User: Which surface does this antibody Fv cover on its target, a translation initiation factor from the FCB group?

Target, possibly a single domain: MSKRQSTGEGWSLTTEDFEEPDDEVVSRPPEDQHIRIRKEKRKKGKVVTIVGDVILAKPDMKDLARALRDALGVGGTAREEFIELQGDCQDRARAWLEKNGWRLR

Starting Fv: VH: QVQLVQSGAEVKKPGASVKVSCKASGYIFKFSPITWVRQAPGQGLEWMGWIYPINGKTNYAQRLQGRVTMTTDTSTSTAYMELRSLRSDDTAVYYCARYIRVVASGNVAYDQPWGQGTLVTVSS VL: DIQMTQSPSSLSASVGDRVTITCRASQSIDKYLNWYQQKPGKAPKLLISAASILQSGVPSRFSGSGSGTDFTLTISSLQPDDFATYYCQQFYSDPFTFGQGTKLEIK

Modelled complex:
Amino acid sequence: MSKRQSTGEGWSLTTEDFEEPDDEVVSRPPEDQHIRIRKEKRKKGKVVTIVGDVILAKPDMKDLARALRDALGVGGTAREEFIELQGDCQDRARAWLEKNGWRLR
Amino acid sequence: QVQLVQSGAEVKKPGASVKVSCKASGYIFKFSPITWVRQAPGQGLEWMGWIYPINGKTNYAQRLQGRVTMTTDTSTSTAYMELRSLRSDDTAVYYCARYIRVVASGNVAYDQPWGQGTLVTVSS
Amino acid sequence: DIQMTQSPSSLSASVGDRVTITCRASQSIDKYLNWYQQKPGKAPKLLISAASILQSGVPSRFSGSGSGTDFTLTISSLQPDDFATYYCQQFYSDPFTFGQGTKLEIK
Repeated sequence: MSKRQSTGEGWSLTTEDFEEPDDEVVSRPPEDQHIRIRKEKRKKGKVVTIVGDVILAKPDMKDLARALRDALGVGGTAREEFIELQGDCQDRARAWLEKNGWRLR
Repeated sequence: QVQLVQSGAEVKKPGASVKVSCKASGYIFKFSPITWVRQAPGQGLEWMGWIYPINGKTNYAQRLQGRVTMTTDTSTSTAYMELRSLRSDDTAVYYCARYIRVVASGNVAYDQPWGQGTLVTVSS
Repeated sequence: DIQMTQSPSSLSASVGDRVTITCRASQSIDKYLNWYQQKPGKAPKLLISAASILQSGVPSRFSGSGSGTDFTLTISSLQPDDFATYYCQQFYSDPFTFGQGTKLEIK
């Protein structure tokens, strides 16, 4: 049973900080994911690699992003449903994820 | 570098319990099950069960049901195997191993790497 | 439970020999069989997964084949470093049982 209703820690009730009642994402095991990897072009000729369709709770997403950054030697950022990695590292990201048990599409 | 480092050897009397630890490093601990396997002196490998840290689920060998408990502590990346009501035939080296399933290769699974092993001697 | 029977239980061979070790499952396990090498006093080491997939860092003289119930591990040219006990393990269904092992000794 989720404790989402217990977020009554006395947080501010200003409209700016209002969050919908949270059915916090439950992390799926790596073997139950359907991760999609793609390249995106950005301004000034920059390229990023998107590790998308990731179903992980926020702390777990951050841990995966850190593991990818460390393994691939690139910068990156965890987002709500994907991880953004600097540069075109699609093949390396795919290889690392598969080797570590992450299911890809 | 993925490593599993186990606690040291133990000597126990029949009827006691033992709890072996397995500290993991080099990967995201909660995302791989830990398998436990034992090997009596001069004998083959015996699968004991697994625990998946992500959700605490376990699956134990039927022979050990009721006597074995596997747990994890994700804050320390450590798995534990406790065996109760020890008998002399529980004397063995106890191993932990990282379980990996690779769906892209046709749903292949295996245990690698393994910890260095923990000798538990049960003397009557 | 699925029973895994290895053959032979022990084997003596010379450096340079071709060595074949077999593993038979009591029911079909498709390709879900792994081979491990274990040297005295050490933990097992994965050699081959899914009957035939050679693991990284394992010498190419090792190979595996088979599906269903009959599987083989082959060492094409035996080296001194290959003295060990070899185990098969099925990953088809719980409990993930091991074969009883094959001890490989040099003549």

Model: It covers a proline-rich loop (S27 to E31), L56 and the helix bearing D60, and a helix end and loop from E98 to R103. H: and L: mark heavy- and light-chain residues, numbered sequentially along each chain; target residues have no prefix. Every structure and outcome here is a computed prediction, not a laboratory measurement.

User: The first step is H:R101N, where the CDR-H3 arginine rests against E31. Does it raise, lower or preserve predicted binding?

Model: It raises it, making this the incumbent, the best design so far. The Fv repositions: the asparagine grazes R4, L:Y32 meets R4, and L:Y92 meets K3 and R4. A smaller, uncharged residue may let the target's basic N-terminal segment approach.

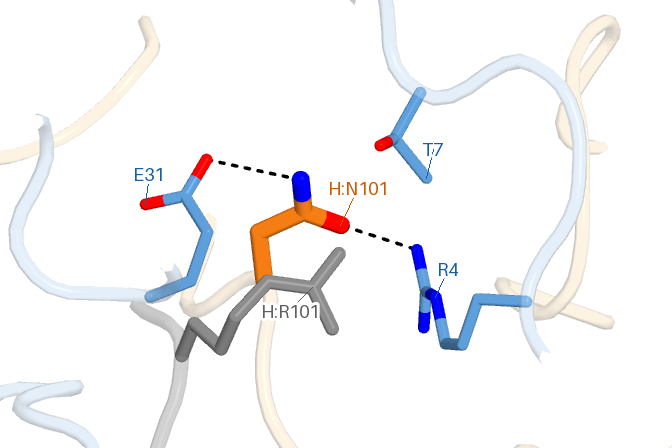
H:R101N near R4, T7 and E31, with the old side chain gray, the new one orange and target residues blue. In every panel, a dashed line is a polar contact in that particular model; the discussion ignores those that don't recur across predictions.

User: H:N59S changes a CDR-H2 residue with no stable target contact. Is this variant expected to bind less well than the incumbent?

Model: Yes, it is predicted to bind less well. Serine makes no contact either, but the Fv moves and H:A104 leaves E98. Local contacts don't explain why.

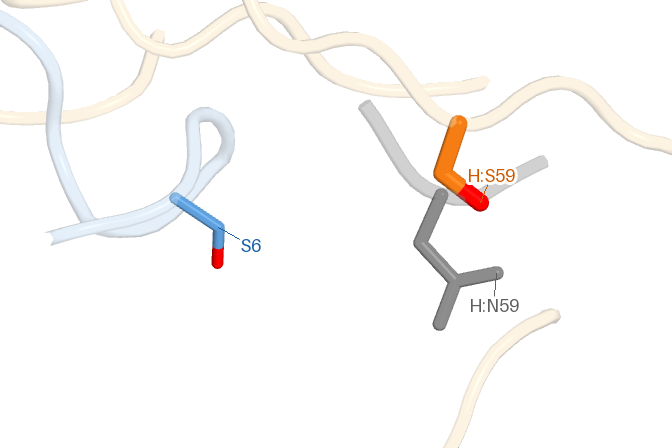
H:N59S near S6.

User: In H:N101R/H:V108I/L:D30S, only H:N101 touches the target beforehand, lightly at R4. Is the set tolerated without loss of predicted affinity?

Model: No, much is lost. The arginine just brushes G101, the other two make no contact, and the light chain lets go of K3 and R4. Arginine may repel that segment, though its effect isn't isolated.

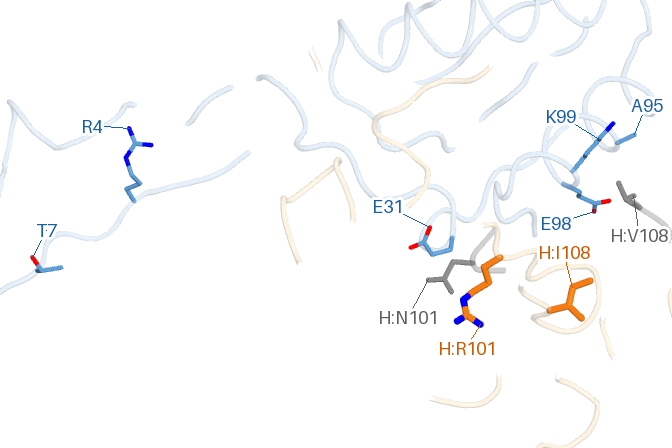
H:N101R/H:V108I with R4, T7, E31, A95, E98 and K99.

User: Next is H:I100V/H:N101R/H:D111L. H:I100 skims K99 and G101, H:N101 skims R4, and H:D111 has no partner. Is predicted binding unchanged?

Model: No, it drops sharply. Valine only grazes K99, leucine finds nothing, and arginine returns to E31. The same light-chain contacts vanish again, casting suspicion on the shared arginine.

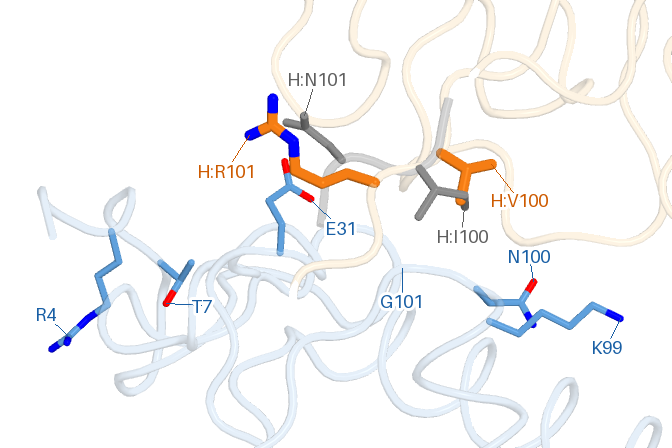
H:I100V/H:N101R with R4, T7, E31 and K99 to G101.

User: H:K30 forms a salt bridge with D60, H:V103 now lacks steady contact, and L:Y92 lies against K3 and R4. Briefly: H:K30R/H:V103P/L:Y92N and predicted binding?

Model: It improves, and all three mutations carry forward. Arginine keeps the salt bridge, proline settles against E31, G101 and R103, and L:N92 gives up the tyrosine's contacts. Proline may stiffen CDR-H3 in a shape that fits, but no mutation can be credited alone.

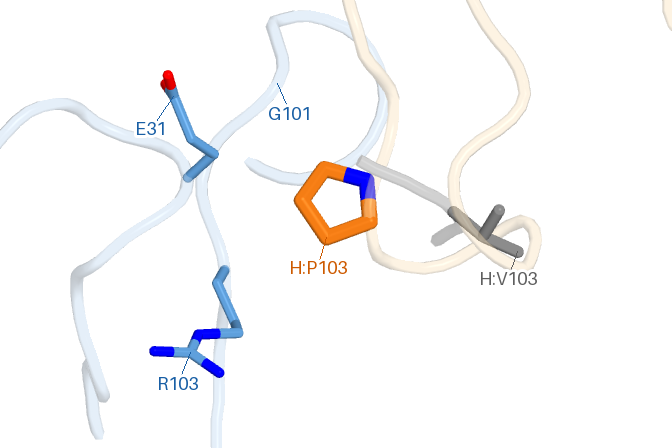
H:V103P with E31, G101 and R103.

User: Consider H:R30K/H:F31Y/H:I54W. H:R30 pairs with D60, H:F31 nestles among P30, L56, D60 and W102, and H:I54 covers S27 and P29. Is this a stronger or weaker predicted binder than the incumbent?

Model: It is predicted to be much weaker. Lysine keeps the salt bridge and tyrosine adds a hydrogen bond to D60, but tryptophan loses S27, and H:Y52 comes away from P29 and E31. The extra bulk may pry CDR-H2 off the proline-rich loop.

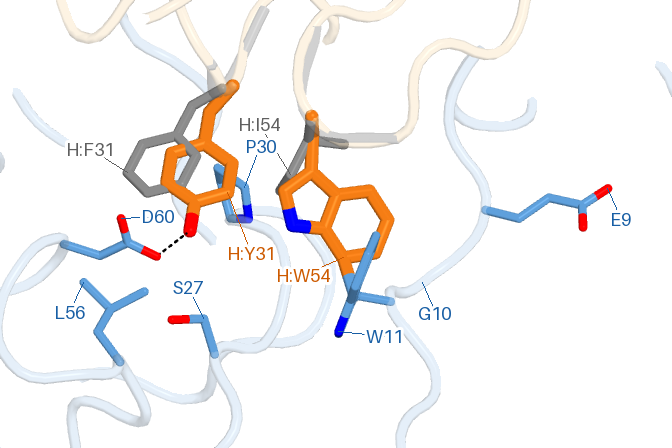
H:F31Y/H:I54W with E9 to W11, S27, P30, L56 and D60.

User: H:R98, at the base of CDR-H3, makes only glancing contact with N100. Does H:R98F raise, lower or preserve predicted binding?

Model: It lowers it greatly. Phenylalanine doesn't engage the target, and although H:V108 gains K99, H:P103 loses E31, G101 and R103. The arginine probably helps hold the loop in shape.

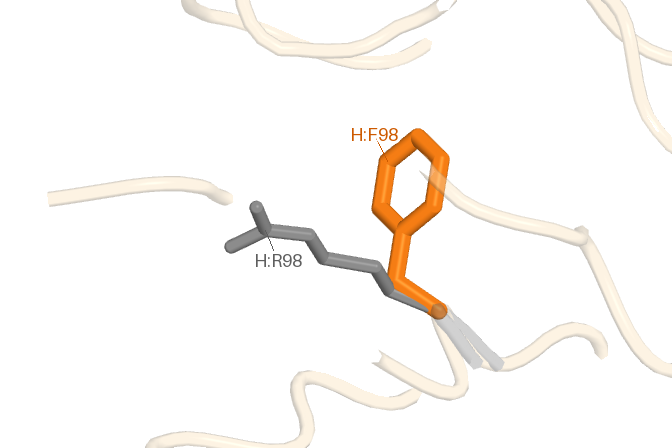
The site of H:R98F, with no target residue near enough to draw.

User: H:F31E replaces the ring lying among P30, L56, D60 and W102. Is the variant expected to bind less well than the incumbent?

Model: Yes, predicted binding is far weaker, and the Fv can no longer be placed reliably. Glutamate would put a negative charge in a mostly hydrophobic pocket beside acidic D60, likely removing an anchor.

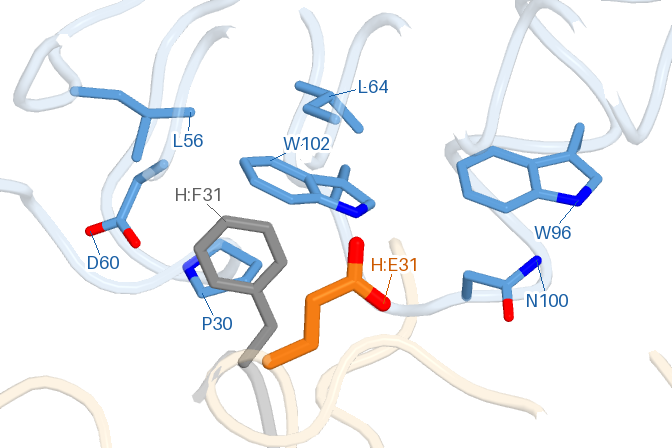
H:F31E overlaid on the incumbent's complex, with P30, L56, D60, L64 and W102.

User: Take H:I28H/H:I100L/H:V102K. H:I28 touches D63 and A67, H:I100 touches N100, and H:V102 brushes E98, K99 and G101. Is it tolerated without loss of predicted affinity?

Model: No, the loss is large. Histidine retains only A67, leucine keeps N100, lysine makes no steady contact, and H:A104 slips off E98. A poorer fit on the helix or a lysine near K99 could each contribute.

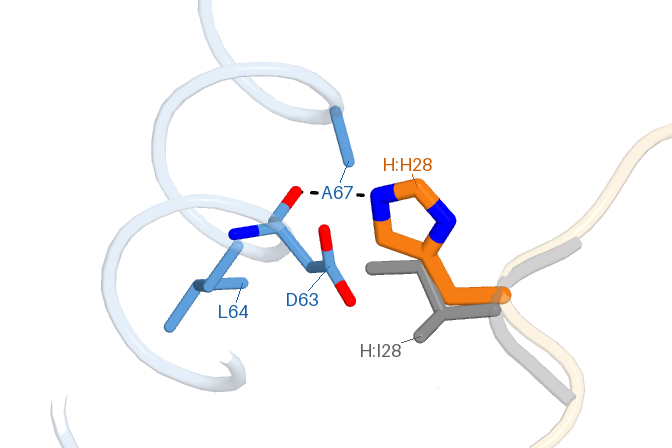
H:I28H with D63, L64 and A67.

User: H:A104 sits against E98. Does H:A104G leave predicted binding unchanged?

Model: No, it falls steeply. Glycine loses E98 and H:I54 loses S27, though H:I28 gains L64 and H:R98 hydrogen-bonds to N100. Deleting the methyl group probably costs both packing and loop rigidity.

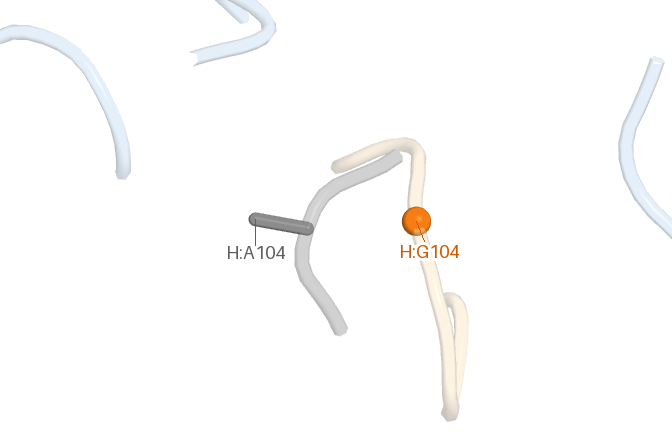
The site of H:A104G, with no target residue in drawing range.

User: H:F31 fills its pocket, H:Y52 lies on P29 and hydrogen-bonds to E31, and H:N101 skims E31 and G101. Briefly: H:F31M/H:Y52R/H:N101Y and predicted binding?

Model: Badly impaired. Methionine keeps the pocket contacts, arginine forms a salt bridge with E31 but leaves P29, and the new tyrosine leans on E31. H:I100 also loses N100. An ion pair may be a poor trade for aromatic packing, though the causes are entangled.

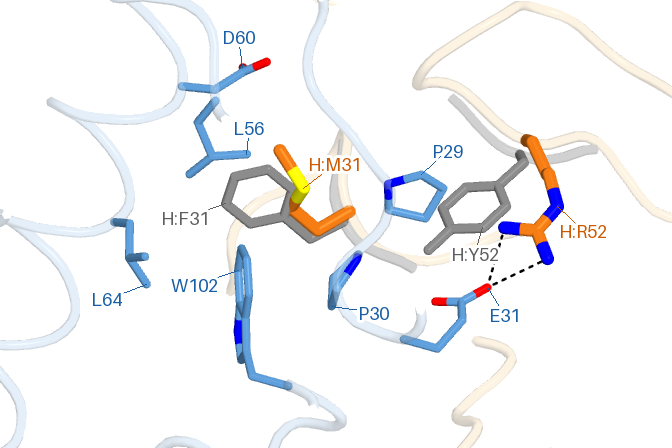
H:F31M/H:Y52R with P29 to E31, L56, D60, L64 and W102.

User: Now H:R30K/H:I100Q/H:N101R. The old residues pair with D60, touch N100, and graze E31 and G101, respectively. Stronger or weaker in the prediction?

Model: Far weaker, as modelled. Lysine bridges to both D60 and D63, arginine bridges to E31, and glutamine only brushes K99. Meanwhile H:P103 loses G101 and R103. The added salt bridges apparently cannot make up for a displaced CDR-H3.

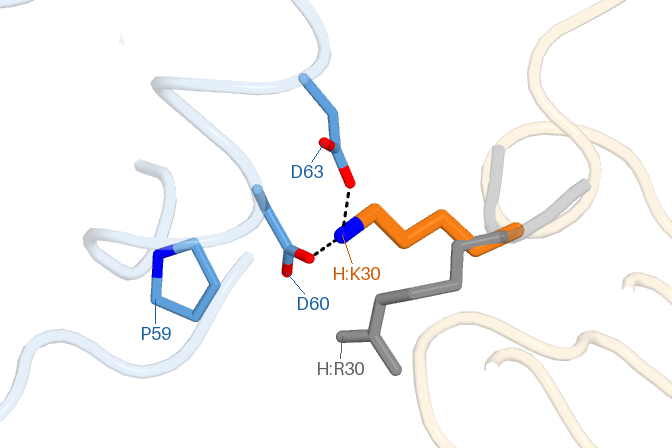
H:R30K with P59, D60 and D63.

User: H:R30Y/H:Y52N/H:I100T changes the residues that hold D60, P29 and E31, and N100. Does it raise, lower or preserve predicted binding?

Model: It lowers it severely, leaving no trustworthy placement from which to read contacts. Removing the charge facing D60 together with the ring over P29 plausibly takes away too much support.

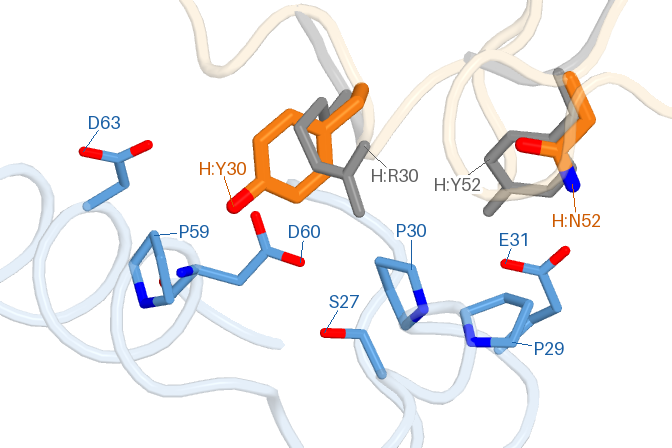
H:R30Y/H:Y52N overlaid on the incumbent's complex, with S27, P29 to E31, D60 and D63.

User: In H:I100R/H:V102I/L:S93A, H:I100 starts against N100, H:V102 skims E98, K99 and G101, and L:S93 has no stable partner. Is this variant expected to bind less well than the incumbent?

Model: No, it is predicted to bind better, and it becomes the incumbent. Arginine hydrogen-bonds to the K99 backbone, isoleucine keeps valine's light contacts, and alanine grazes Q5, while H:I28 loses A67. Arginine suits the exposed carbonyls at a helix end, which may explain the gain, but it isn't tested alone.

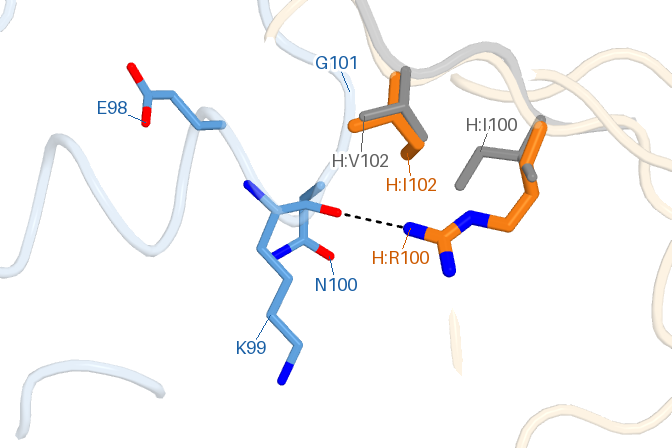
H:I100R/H:V102I with E98, K99, N100 and G101.

User: H:N107 and L:F91 each make a backbone hydrogen bond with R4, and L:N92 brushes R4 and Q5. Is H:N107D/L:F91G/L:N92Y tolerated without loss of predicted affinity?

Model: Yes, it is about unchanged, so the incumbent stays. Aspartate forms a salt bridge with R103, while neither new light-chain residue holds the target. The bridge may offset the lost bonds to R4.

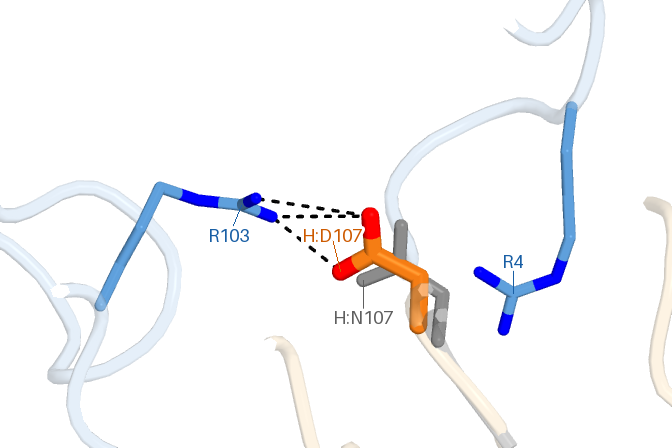
H:N107D with R4 and R103.

User: H:N101 lightly touches R4, E31 and G101. Does H:N101W leave predicted binding unchanged?

Model: No, it goes down. Tryptophan presses against E31, G101 and R103, while H:P103 trades E31 and R103 for E98, and H:I102 closes on K99. The large ring seems to take the proline's place, suggesting that this position favors a compact residue.

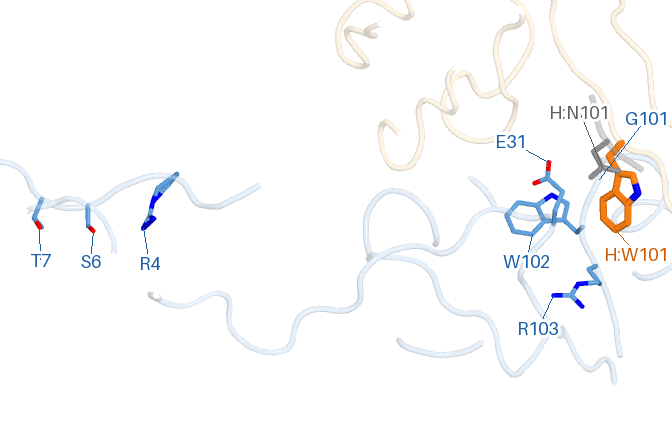
H:N101W with R4, E31 and G101 to R103.

User: H:I54 covers S27 and P29, H:P103 meets E31, G101 and R103, and L:F91 bonds to R4 through backbone. Briefly: H:I54L/H:P103I/L:F91I and predicted binding?

Model: Heavily impaired, with no dependable model of the complex. Losing proline's constraint on CDR-H3 is a plausible cause, but the other mutations may contribute.

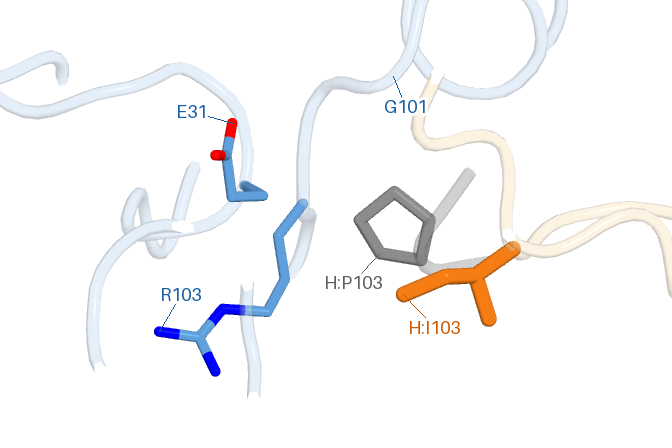
H:P103I overlaid on the incumbent's complex, with E31, G101 and R103.

User: Which design is best overall?

Model: The one carrying H:K30R/H:I100R/H:R101N/H:V102I/H:V103P/L:Y92N/L:S93A. It is predicted to bind far better than the start, with a confidently modelled interface.

Final Fv: VH: QVQLVQSGAEVKKPGASVKVSCKASGYIFRFSPITWVRQAPGQGLEWMGWIYPINGKTNYAQRLQGRVTMTTDTSTSTAYMELRSLRSDDTAVYYCARYRNIPASGNVAYDQPWGQGTLVTVSS VL: DIQMTQSPSSLSASVGDRVTITCRASQSIDKYLNWYQQKPGKAPKLLISAASILQSGVPSRFSGSGSGTDFTLTISSLQPDDFATYYCQQFNADPFTFGQGTKLEIK

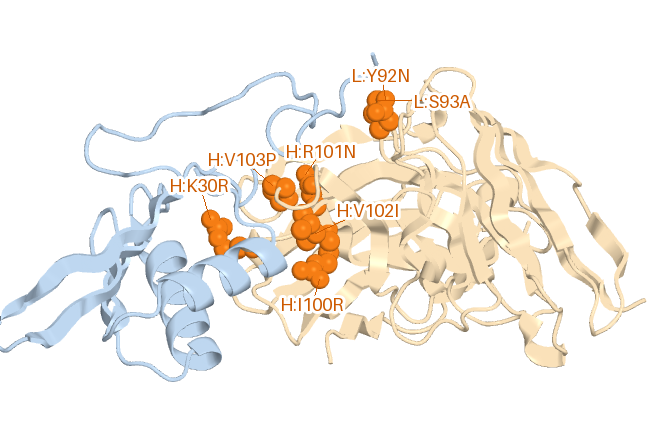
The final complex, with the target pale blue, the binder pale orange and side chains that differ from the start as orange spheres.

User: What does this target want from a binder?

Model: The predictions favor a hydrophobic ring at H:31, in the pocket of P30, L56 and W102, beside a positive residue at H:30 that pairs with D60. The proline-rich loop suits H:Y52, which covers P29 and hydrogen-bonds to E31, and H:I54.

In CDR-H3 they favor keeping H:R98 and H:A104, with a compact, neutral asparagine at H:101. H:R100 at the K99 backbone and H:P103 against E31, G101 and R103 also look useful, although each arrives with other mutations.

Near the target's N-terminus, H:P33, H:W50, H:Y52, H:Y99 and L:F96 surround W11, a largely unprobed cluster. H:Y99, H:N107, L:Y32 and L:F91 hold R4, where some contacts appear exchangeable.

The predictions disfavor an acid at H:31, bulky residues at H:101, glycine at H:104, phenylalanine at H:98 and serine at H:59. An extra salt bridge or hydrogen bond is no sure gain when it comes with lost packing on the proline-rich loop or around G101 and R103.